# Fitting a helical minibinder to single-stranded DNA-binding protein

The binder covers a patch of strands and loops on single-stranded DNA-binding protein, where exposed hydrophobic side chains lie among lysines and arginines.

Target sequence: MSGSLNKVQLIGRLGADPEIKQMVNGKNVARLSVATSQSWKDKSTGERKEKTEWHRVVIFNEGLVNIVQQYLKKGANVYLEGQLSTRKWKDEKSGQDKYSTEVVLQGYNSSLTMLGGKNNPNNSNEASQEKSSLPNDQMSQDNSDLDDEIPF

Starting binder, 94 residues: GDYNEEVGLEYYDEDGEPVFEPELTKKQLIRFDRLVKKIPDDASDEDAYYNLKYIIMDIFGDDEVEYKFEEALEKYDLSPLEFAKILKAVLKNQ

Co-folded model of the target and the binder:
């Protein structure tokens, strides 16, 4: 019995406010659109290049949905762990198979962490540590003003 | 609609074995029936899928039942909404 792993880890930003839908069992499902970006410099031209991938994320974990509903908005920076799921369905018009791929957060092996606020990943490593005796409110506010310059 | 309700939930393979028949307690069956009937007949396939998945997770909490649900959709080329309608028809008749 060969081992396998289905685990996805993403750090990215929400491209829209979360969609929250109440299911008939009274529990909520959250759906996120998460962007991840890479940027690099073309060695021959010096041009800045960028690639963005969009990920559909669906959450069936009531505790995580509550966090999403209370705290997450468009532009929020998140870390998440889930698993890939691809569904096949048939387009009734064409009879062709269609596929939808999502990152699914369900069960104990899923997690979602808000990134940002006090420890902005862009600037958190140097300023916060050197000023541990000071409250982080001034450094966090300055770093938050610079978050708009992240590629997303 | 015009669906043959006798065929729906009684999808059997060529050997006569049922494809989706999780073992249920009476309490689970009553709760499953009640919740599935709440899924609107005009729901989108996405909403039907999310509802069915969550109902199954909530009532059974069993990866094998969840897997059999997903397998039935694929094996029989059923949309989630078609599957929900079939379940409603069978549960009404029992």
């Amino acid at each position: 019995m060969s081992g396998s792993l289905n685990k996805v880890q993403l750090i990215g930003r929400l491209g829209a406010d979360p969609e929250i839908k109440q299911m008939v069992n009274g529990k909520n499902v959250a759906r996120l659109s998460v962007a991840t970006s890479q940027s690099w410099k073309d060695k021959s031209t010096g041009e800045r290049k960028e690639k963005t991938e969009w990920h559909r994320v669906v959450i069936f974990n009531e505790g995580l949905v509550n966090i999403v509903q209370q705290y997450l908005k468009k532009g929020a920076n998140v870390y998440l762990e889930g698993q890939l799921s691809t569904r096949k369905w048939k387009d009734e018009k064409s009879g062709q198979d269609k596929y939808s791929t999502e990152v699914v957060l369900q069960g104990y092996n899923s997690s979602l962490t808000m990134l940002g606020g006090k420890n902005n990943p862009n600037n958190s490593n140097e300023a916060s540590q050197e000023k541990s005796s000071l409250p982080n409110d001034q450094m966090s506010q300055d770093n938050s003003d610079l978050d708009d310059e992240i590629p997303f | 609609g015009d669906y043959n309700e006798e065929v729906g939930l009684e999808y059997y393979d060529e050997d006569g074995e049922p494809v989706f028949e999780p073992e249920l307690t009476k309490k689970q069956l009553i709760r499953f029936d009640r919740l599935v009937k709440k899924i609107p007949d005009d729901a989108s396939d996405e909403d039907a899928y999310y509802n069915l998945k969550y109902i199954i997770m909530d009532i059974f909490g069993d990866d094998e039942v969840e897997y059999k649900f997903e397998e039935a959709l694929e094996k029989y080329d059923l949309s989630p909404l078609e599957f929900a309608k079939i379940l409603k028809a069978v549960l009404k008749n029992q």

Target Met23, Val24, Val29, Val58 and Phe60 supply the nonpolar surface, while target Lys21, Lys27, Arg31 and Arg87 supply positive charge. The binder meets them mainly through helix 2. Every structure and binding outcome here is a prediction from modeling, not a measurement.

Each variant is made from the incumbent, the best design so far, and compared with it. Residues belong to the binder unless marked as the target's.

## Asp47→Tyr, Asn51→Val, Tyr54→Trp, Ile55→Thr

Relative to the starting design, these mutations are predicted to be strongly detrimental to binding. Originally, Asp47 forms a salt bridge with target Lys21, Ile55 touches target Val24, and Asn51 and Tyr54 hydrogen-bond to the target backbone at Val24 and Phe60, respectively. The variant cannot be placed reliably, perhaps because it disturbs so much of helix 2's binding face. The starting design remains the incumbent.

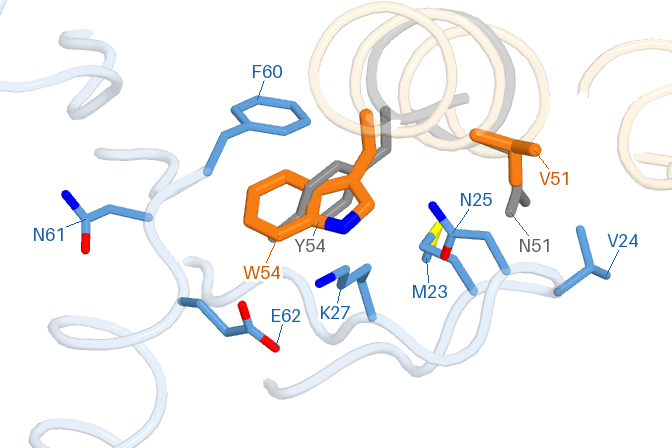
Tyr54→Trp and Asn51→Val near target Met23, Val24 and Phe60, with old side chains gray, new ones orange and target residues blue. Throughout, dashed lines are the polar contacts of just the one model drawn; some don't hold up in repeat predictions, and the text doesn't count them.

## Tyr54→Ser, Lys68→Ala, Lys92→Ala

The expected effect on affinity is beneficial. Tyr54 lies across target Met23, Lys27, Val29 and Phe60. The much smaller serine keeps the target Met23 contact and hydrogen-bonds to target Asn25, which Ile55 and Asp58 now also reach. Positions 68 and 92 make no lasting contact before or after, so a closer fit to the target loop is the likeliest explanation, although the serine is not tested alone. All three mutations are carried forward.

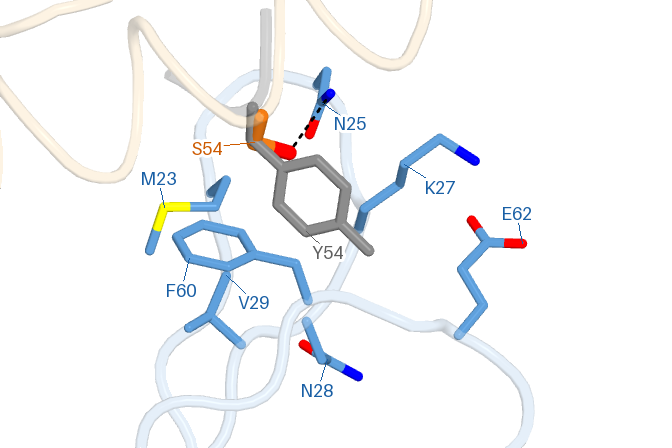
Tyr54→Ser beside target Met23, Asn25 and Phe60.

## Ile39→Val, Tyr50→Phe, Asn51→Phe

This combination is modeled as highly unfavorable for binding. In the incumbent, Ile39 touches target Val24, Asn51 bonds to that residue's backbone, and Tyr50 bonds to target Glu102. Phenylalanine side chains can make neither hydrogen bond, but without a dependable model of the complex, the cause stays uncertain. The incumbent stands.

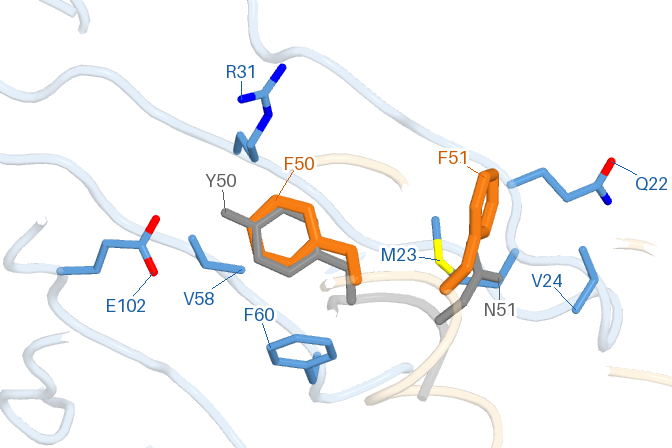
Tyr50→Phe and Asn51→Phe with target Met23, Val24 and Glu102.

## Leu35→Lys, Tyr50→Val, Asp58→Gln

Compared with the incumbent, this variant is predicted to bind far more weakly, and it is discarded. It replaces a leucine resting on target Asn25, shortens the side chain covering target Met23 and Phe60, and removes the charge paired with target Lys27. Any of these could matter, as no clear binding geometry emerges.

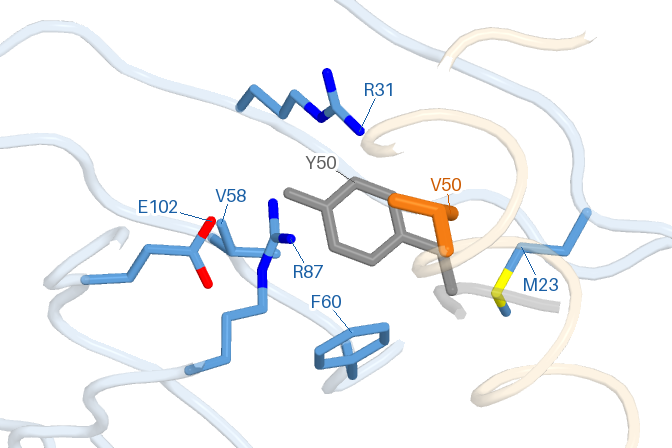
Tyr50→Val among target Met23, Val58 and Phe60.

## Lys38→Gln, Glu46→Lys, Tyr50→Phe, Ile55→Met

The computed effect on affinity is severely detrimental, so the incumbent stays. Glu46 pairs with target Lys21 and Arg31, which would plausibly repel a lysine. Lys38 and Ile55, both lying against target Val24, change too, and position 50 loses its hydroxyl. The new contacts cannot be established.

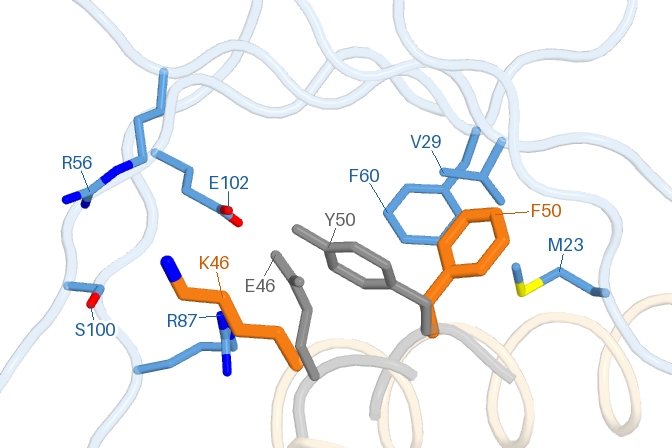
Tyr50→Phe and Glu46→Lys, overlaid on the earlier design's pose, near target Arg56, Phe60 and Glu102.

## Ile39→Val, Glu46→Pro, Glu66→Asp, Glu74→Ala

Together these are predicted to be very unfavorable for binding. Pro46 gives up the salt bridges to target Lys21 and Arg31, Val39 only grazes target Val24, and Tyr50 leaves target Met23. Asp66 preserves the hydrogen bond to target Gln106, while Ala74 scarcely reaches the target. Lost charge pairing and looser packing probably both contribute, and nothing is kept.

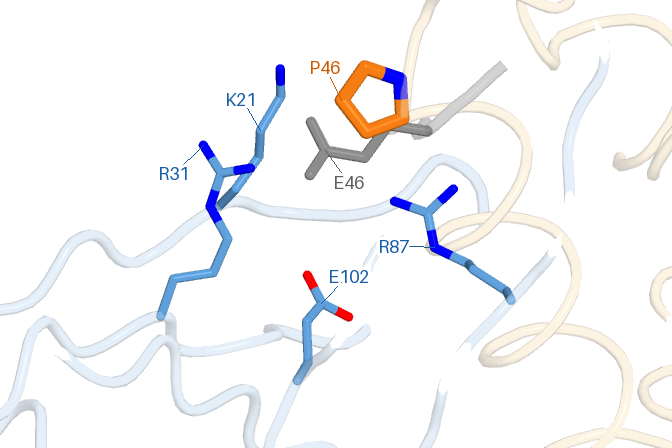
Glu46→Pro near target Lys21, Arg31 and Arg87.

## Lys38→Glu, Glu46→Ile, Lys53→Phe, Asp58→Glu

These mutations are expected to be detrimental to binding relative to the incumbent, which remains. Glu38 still touches target Val24, but Ile46 cannot form salt bridges. Phe53 lies against target Phe60 and Gln106 without lysine's hydrogen bond to the latter, and Glu58 touches target Lys27 without pairing with its charge. Nonpolar contact apparently fails to repay the polar losses.

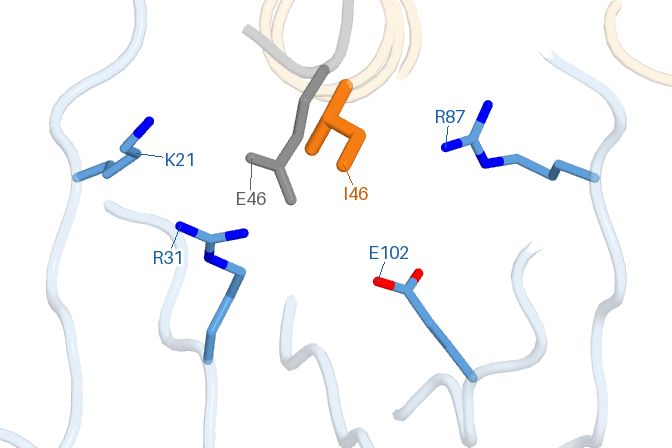
Glu46→Ile with target Lys21, Arg31 and Arg87.

## Leu35→Met, Asn51→Ser, Ser54→Asn, Glu74→Asp

The predicted effect on affinity is strongly detrimental. Leu35, Asn51 and Ser54 all hold the target segment from Met23 to Asn25. Serine and asparagine are both polar, but their different reach may spoil the hydrogen bonds there. The variant's placement is too uncertain to confirm this, and it is set aside.

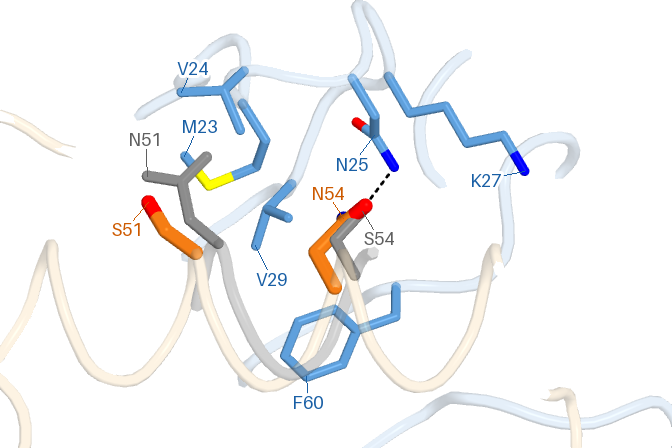
Ser54→Asn and Asn51→Ser along target Met23, Val24 and Asn25.

## Glu46→Asp, Ser54→Gln, Asp58→Pro

This set is computed to be highly unfavorable for binding. Asp46 still finds salt bridges, now with target Arg31, Arg56 and Arg87. However, Gln54 trades hydrogen bonding to target Asn25 for contact with target Val29 and Phe60, and Pro58 loses target Asn25 and Lys27. Releasing that loop probably hurts, and proline may also distort the helix. The incumbent is unchanged.

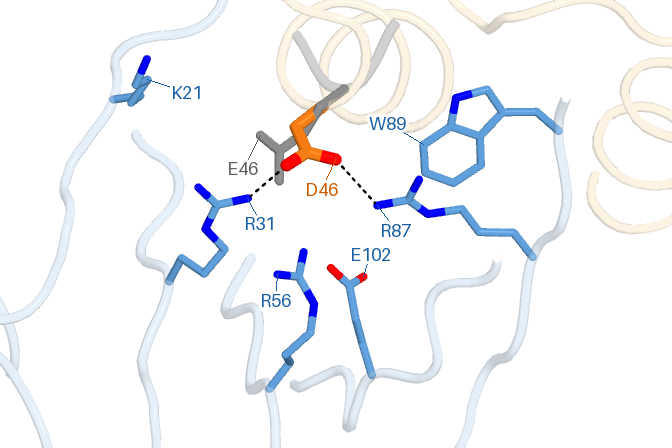
Glu46→Asp among target Arg31, Arg56 and Arg87.

## Glu10→Arg, Tyr50→Leu, Ala84→Val, Ala89→Lys

Against the incumbent, these mutations are predicted to be roughly neutral for binding, and they are not adopted. Leu50 keeps target Met23 and Phe60 but gives up target Arg31, Val58 and Glu102, while Ile55 slips off target Asn25. The other mutated positions stay off the interface. Tyrosine's ring and hydroxyl therefore appear dispensable.

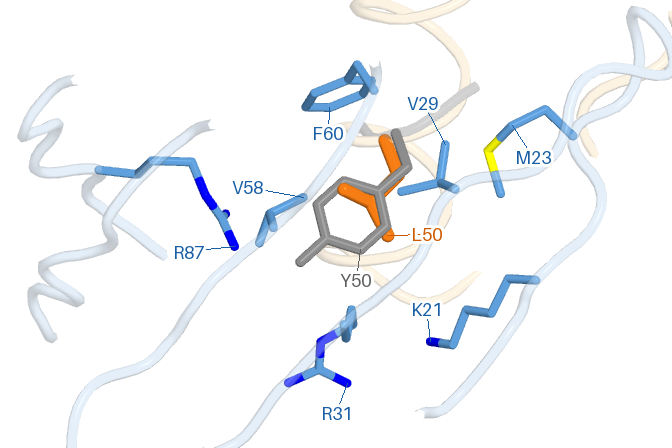
Tyr50→Leu beside target Met23, Val58 and Phe60.

## Glu46→Tyr, Asn51→Leu, Glu66→Lys, Glu74→Asn

The modeled effect on affinity is severely detrimental. Tyrosine lacks the charge of Glu46, leucine cannot copy Asn51's bond to the target Val24 backbone, and Lys66 replaces a partner of target Gln106. These losses may explain why no trustworthy bound arrangement appears. The incumbent holds.

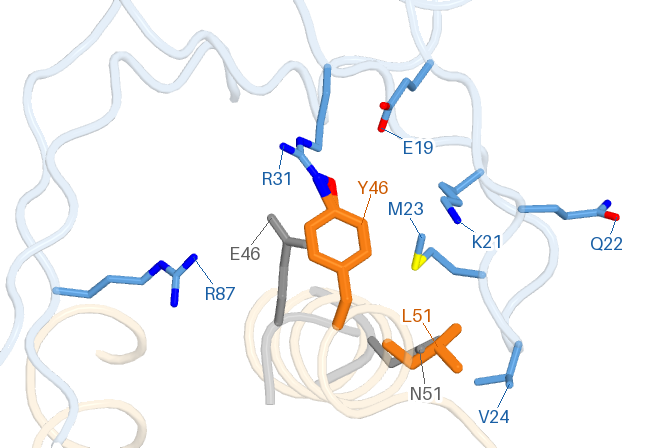
Glu46→Tyr and Asn51→Leu near target Lys21, Val24 and Arg31.

## Asp33→Ser, Tyr50→Leu, Ile59→Val, Gly61→Gln

This combination is predicted to be favorable for binding, and all four mutations enter the incumbent. Leu50 again retains only target Met23 and Phe60 of tyrosine's partners, and the other three positions have no persistent target contact. Glu46 and Asp58 lose their salt bridges to target Lys21 and Lys27, respectively, and Ile39 leaves target Val24. The contacts do not explain the gain. Since Tyr50→Leu also occurs in a neutral variant, it cannot take the credit alone.

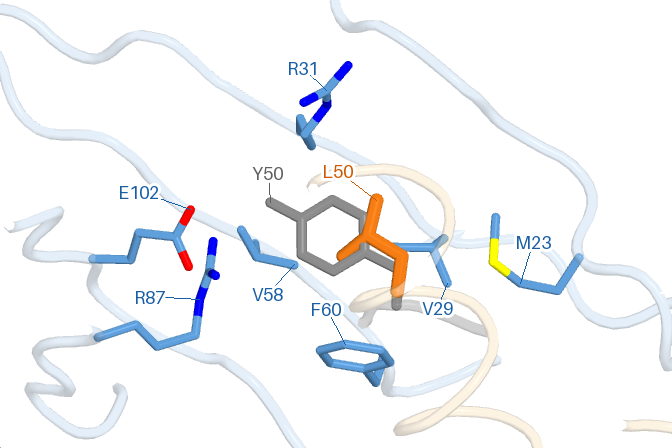
Tyr50→Leu with target Met23, Arg31 and Phe60.

## Tyr3→Asp, Val7→Gln, Lys85→Arg

Relative to the new incumbent, this variant is expected to be about neutral for binding, and it is not retained. None of the original residues steadily touches the target. Arg85 gains a salt bridge to target Glu92, but such a peripheral pair may be worth little when water competes for both charges.

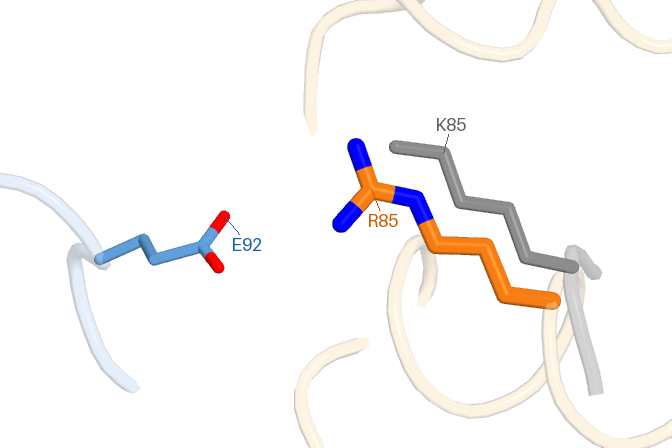
Lys85→Arg and target Glu92.

## Tyr49→Phe, Leu50→Ala, Asp58→Glu, Glu66→Phe

The predicted effect on affinity is detrimental. Positions 49, 50 and 58 keep their partners, although alanine presumably covers less of target Met23 and Phe60 than leucine does. Phe66 loses the hydrogen bond to target Gln106. New salt bridges from Glu46 and Glu74 apparently do not compensate, and the incumbent stays.

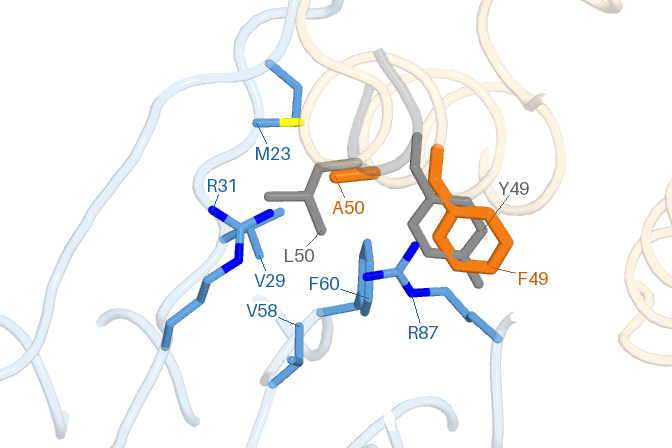
Leu50→Ala and Tyr49→Phe near target Met23, Phe60 and Arg87.

## Asp47→Leu, Lys53→Leu, Ser54→Lys, Glu70→Leu

These mutations are modeled as very unfavorable for binding and are dropped. Lys54 spreads over the surface once covered by tyrosine and pairs with target Glu62, but abandons target Asn25. Leu47 loses the salt bridge to target Lys21, Leu53 the hydrogen bond to target Gln106, and Leu70 a glancing contact with target Arg87. The broader reach at position 54 seems insufficient to offset these losses.

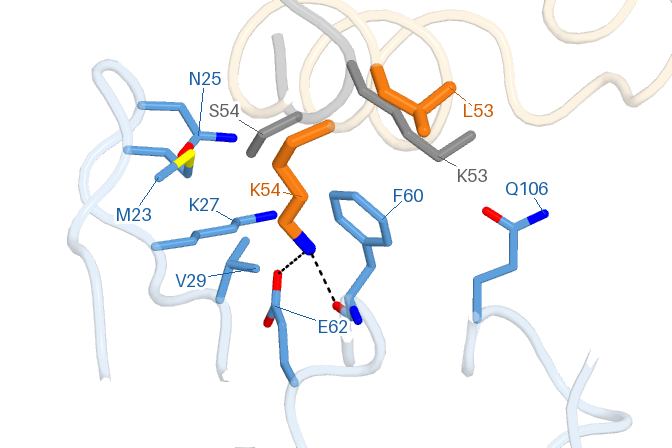
Ser54→Lys and Lys53→Leu with target Asn25, Phe60, Glu62 and Gln106.

## Asp47→Glu, Leu50→Lys, Ile55→Asp, Glu66→Ile

This variant is predicted to bind far more weakly than the incumbent, which stands. Charges replace the nonpolar residues facing target Met23, Phe60 and Val24, and partners of target Lys21 and Gln106 also change. The cost of burying charge is a reasonable explanation, though the complex cannot be modeled with confidence.

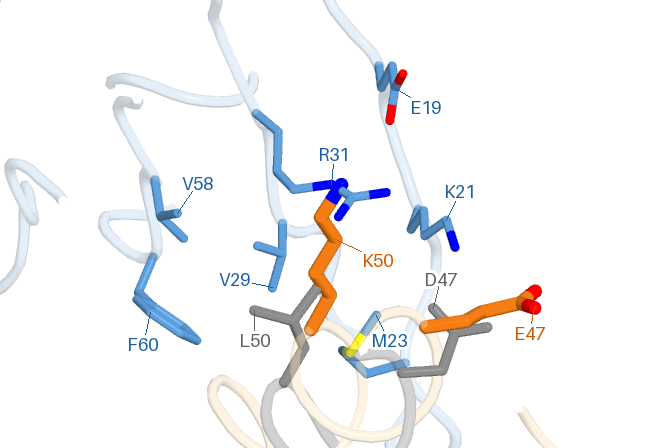
Leu50→Lys and Asp47→Glu, overlaid on the earlier design's pose, near target Lys21, Met23 and Phe60.

## Glu5→Lys, Asp45→Gln, Lys53→Tyr, Ala84→Val

The expected effect on affinity is detrimental. Tyr53 preserves lysine's contact with target Phe60 and its hydrogen bond to target Gln106. Gln45 rests on target Trp89, whereas aspartate only brushes target Lys90, and positions 5 and 84 stay off the interface. These contacts offer no clear reason for the decline. The incumbent is retained.

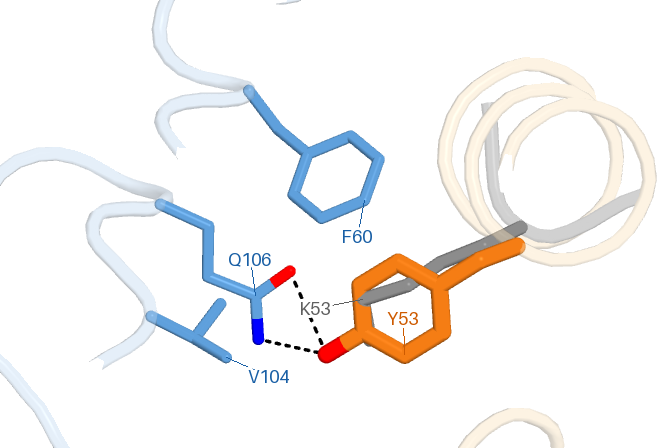
Lys53→Tyr beside target Phe60, Val104 and Gln106.

## The resulting design and what the target asks of it

The best design carries Asp33→Ser, Tyr50→Leu, Tyr54→Ser, Ile59→Val, Gly61→Gln, Lys68→Ala and Lys92→Ala. Its interface is confidently modeled, and it is predicted to bind far better than the starting design.

Final sequence: GDYNEEVGLEYYDEDGEPVFEPELTKKQLIRFSRLVKKIPDDASDEDAYLNLKSIIMDVFQDDEVEYAFEEALEKYDLSPLEFAKILKAVLANQ

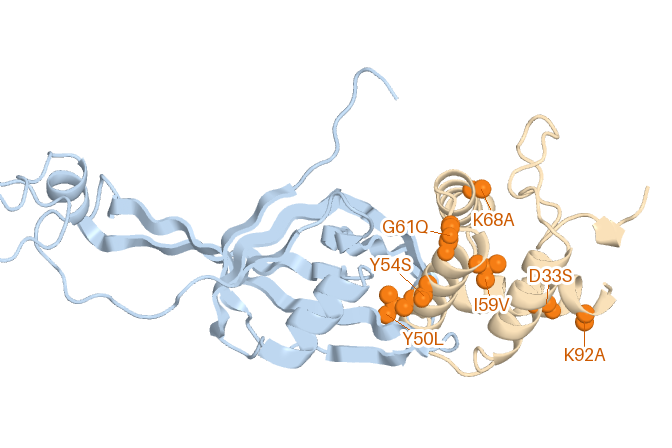
The final complex, with the target pale blue, the binder pale orange and side chains that differ from the start as orange spheres.

The predictions favor an interface carried by helix 2, although mutations made in groups leave each positional preference an inference. At its center, they favor a sizable hydrophobic residue such as leucine at position 50 against target Met23 and Phe60, with Ile55 on target Val24. Met57 also covers target Phe60 but is never varied. Along the target's Val24–Asn25 loop, they favor short hydrogen-bonding side chains: Asn51, Ser54 and Asp58.

Around this center, the predictions favor acids at positions 46 and 47, facing target Arg31, Arg87 and Lys21, with Lys53 and Glu66 bonding to target Gln106. They argue against replacing Asn51, enlarging Ser54, removing the acid at position 46, putting charge at position 50 or 55, or introducing proline into helix 2.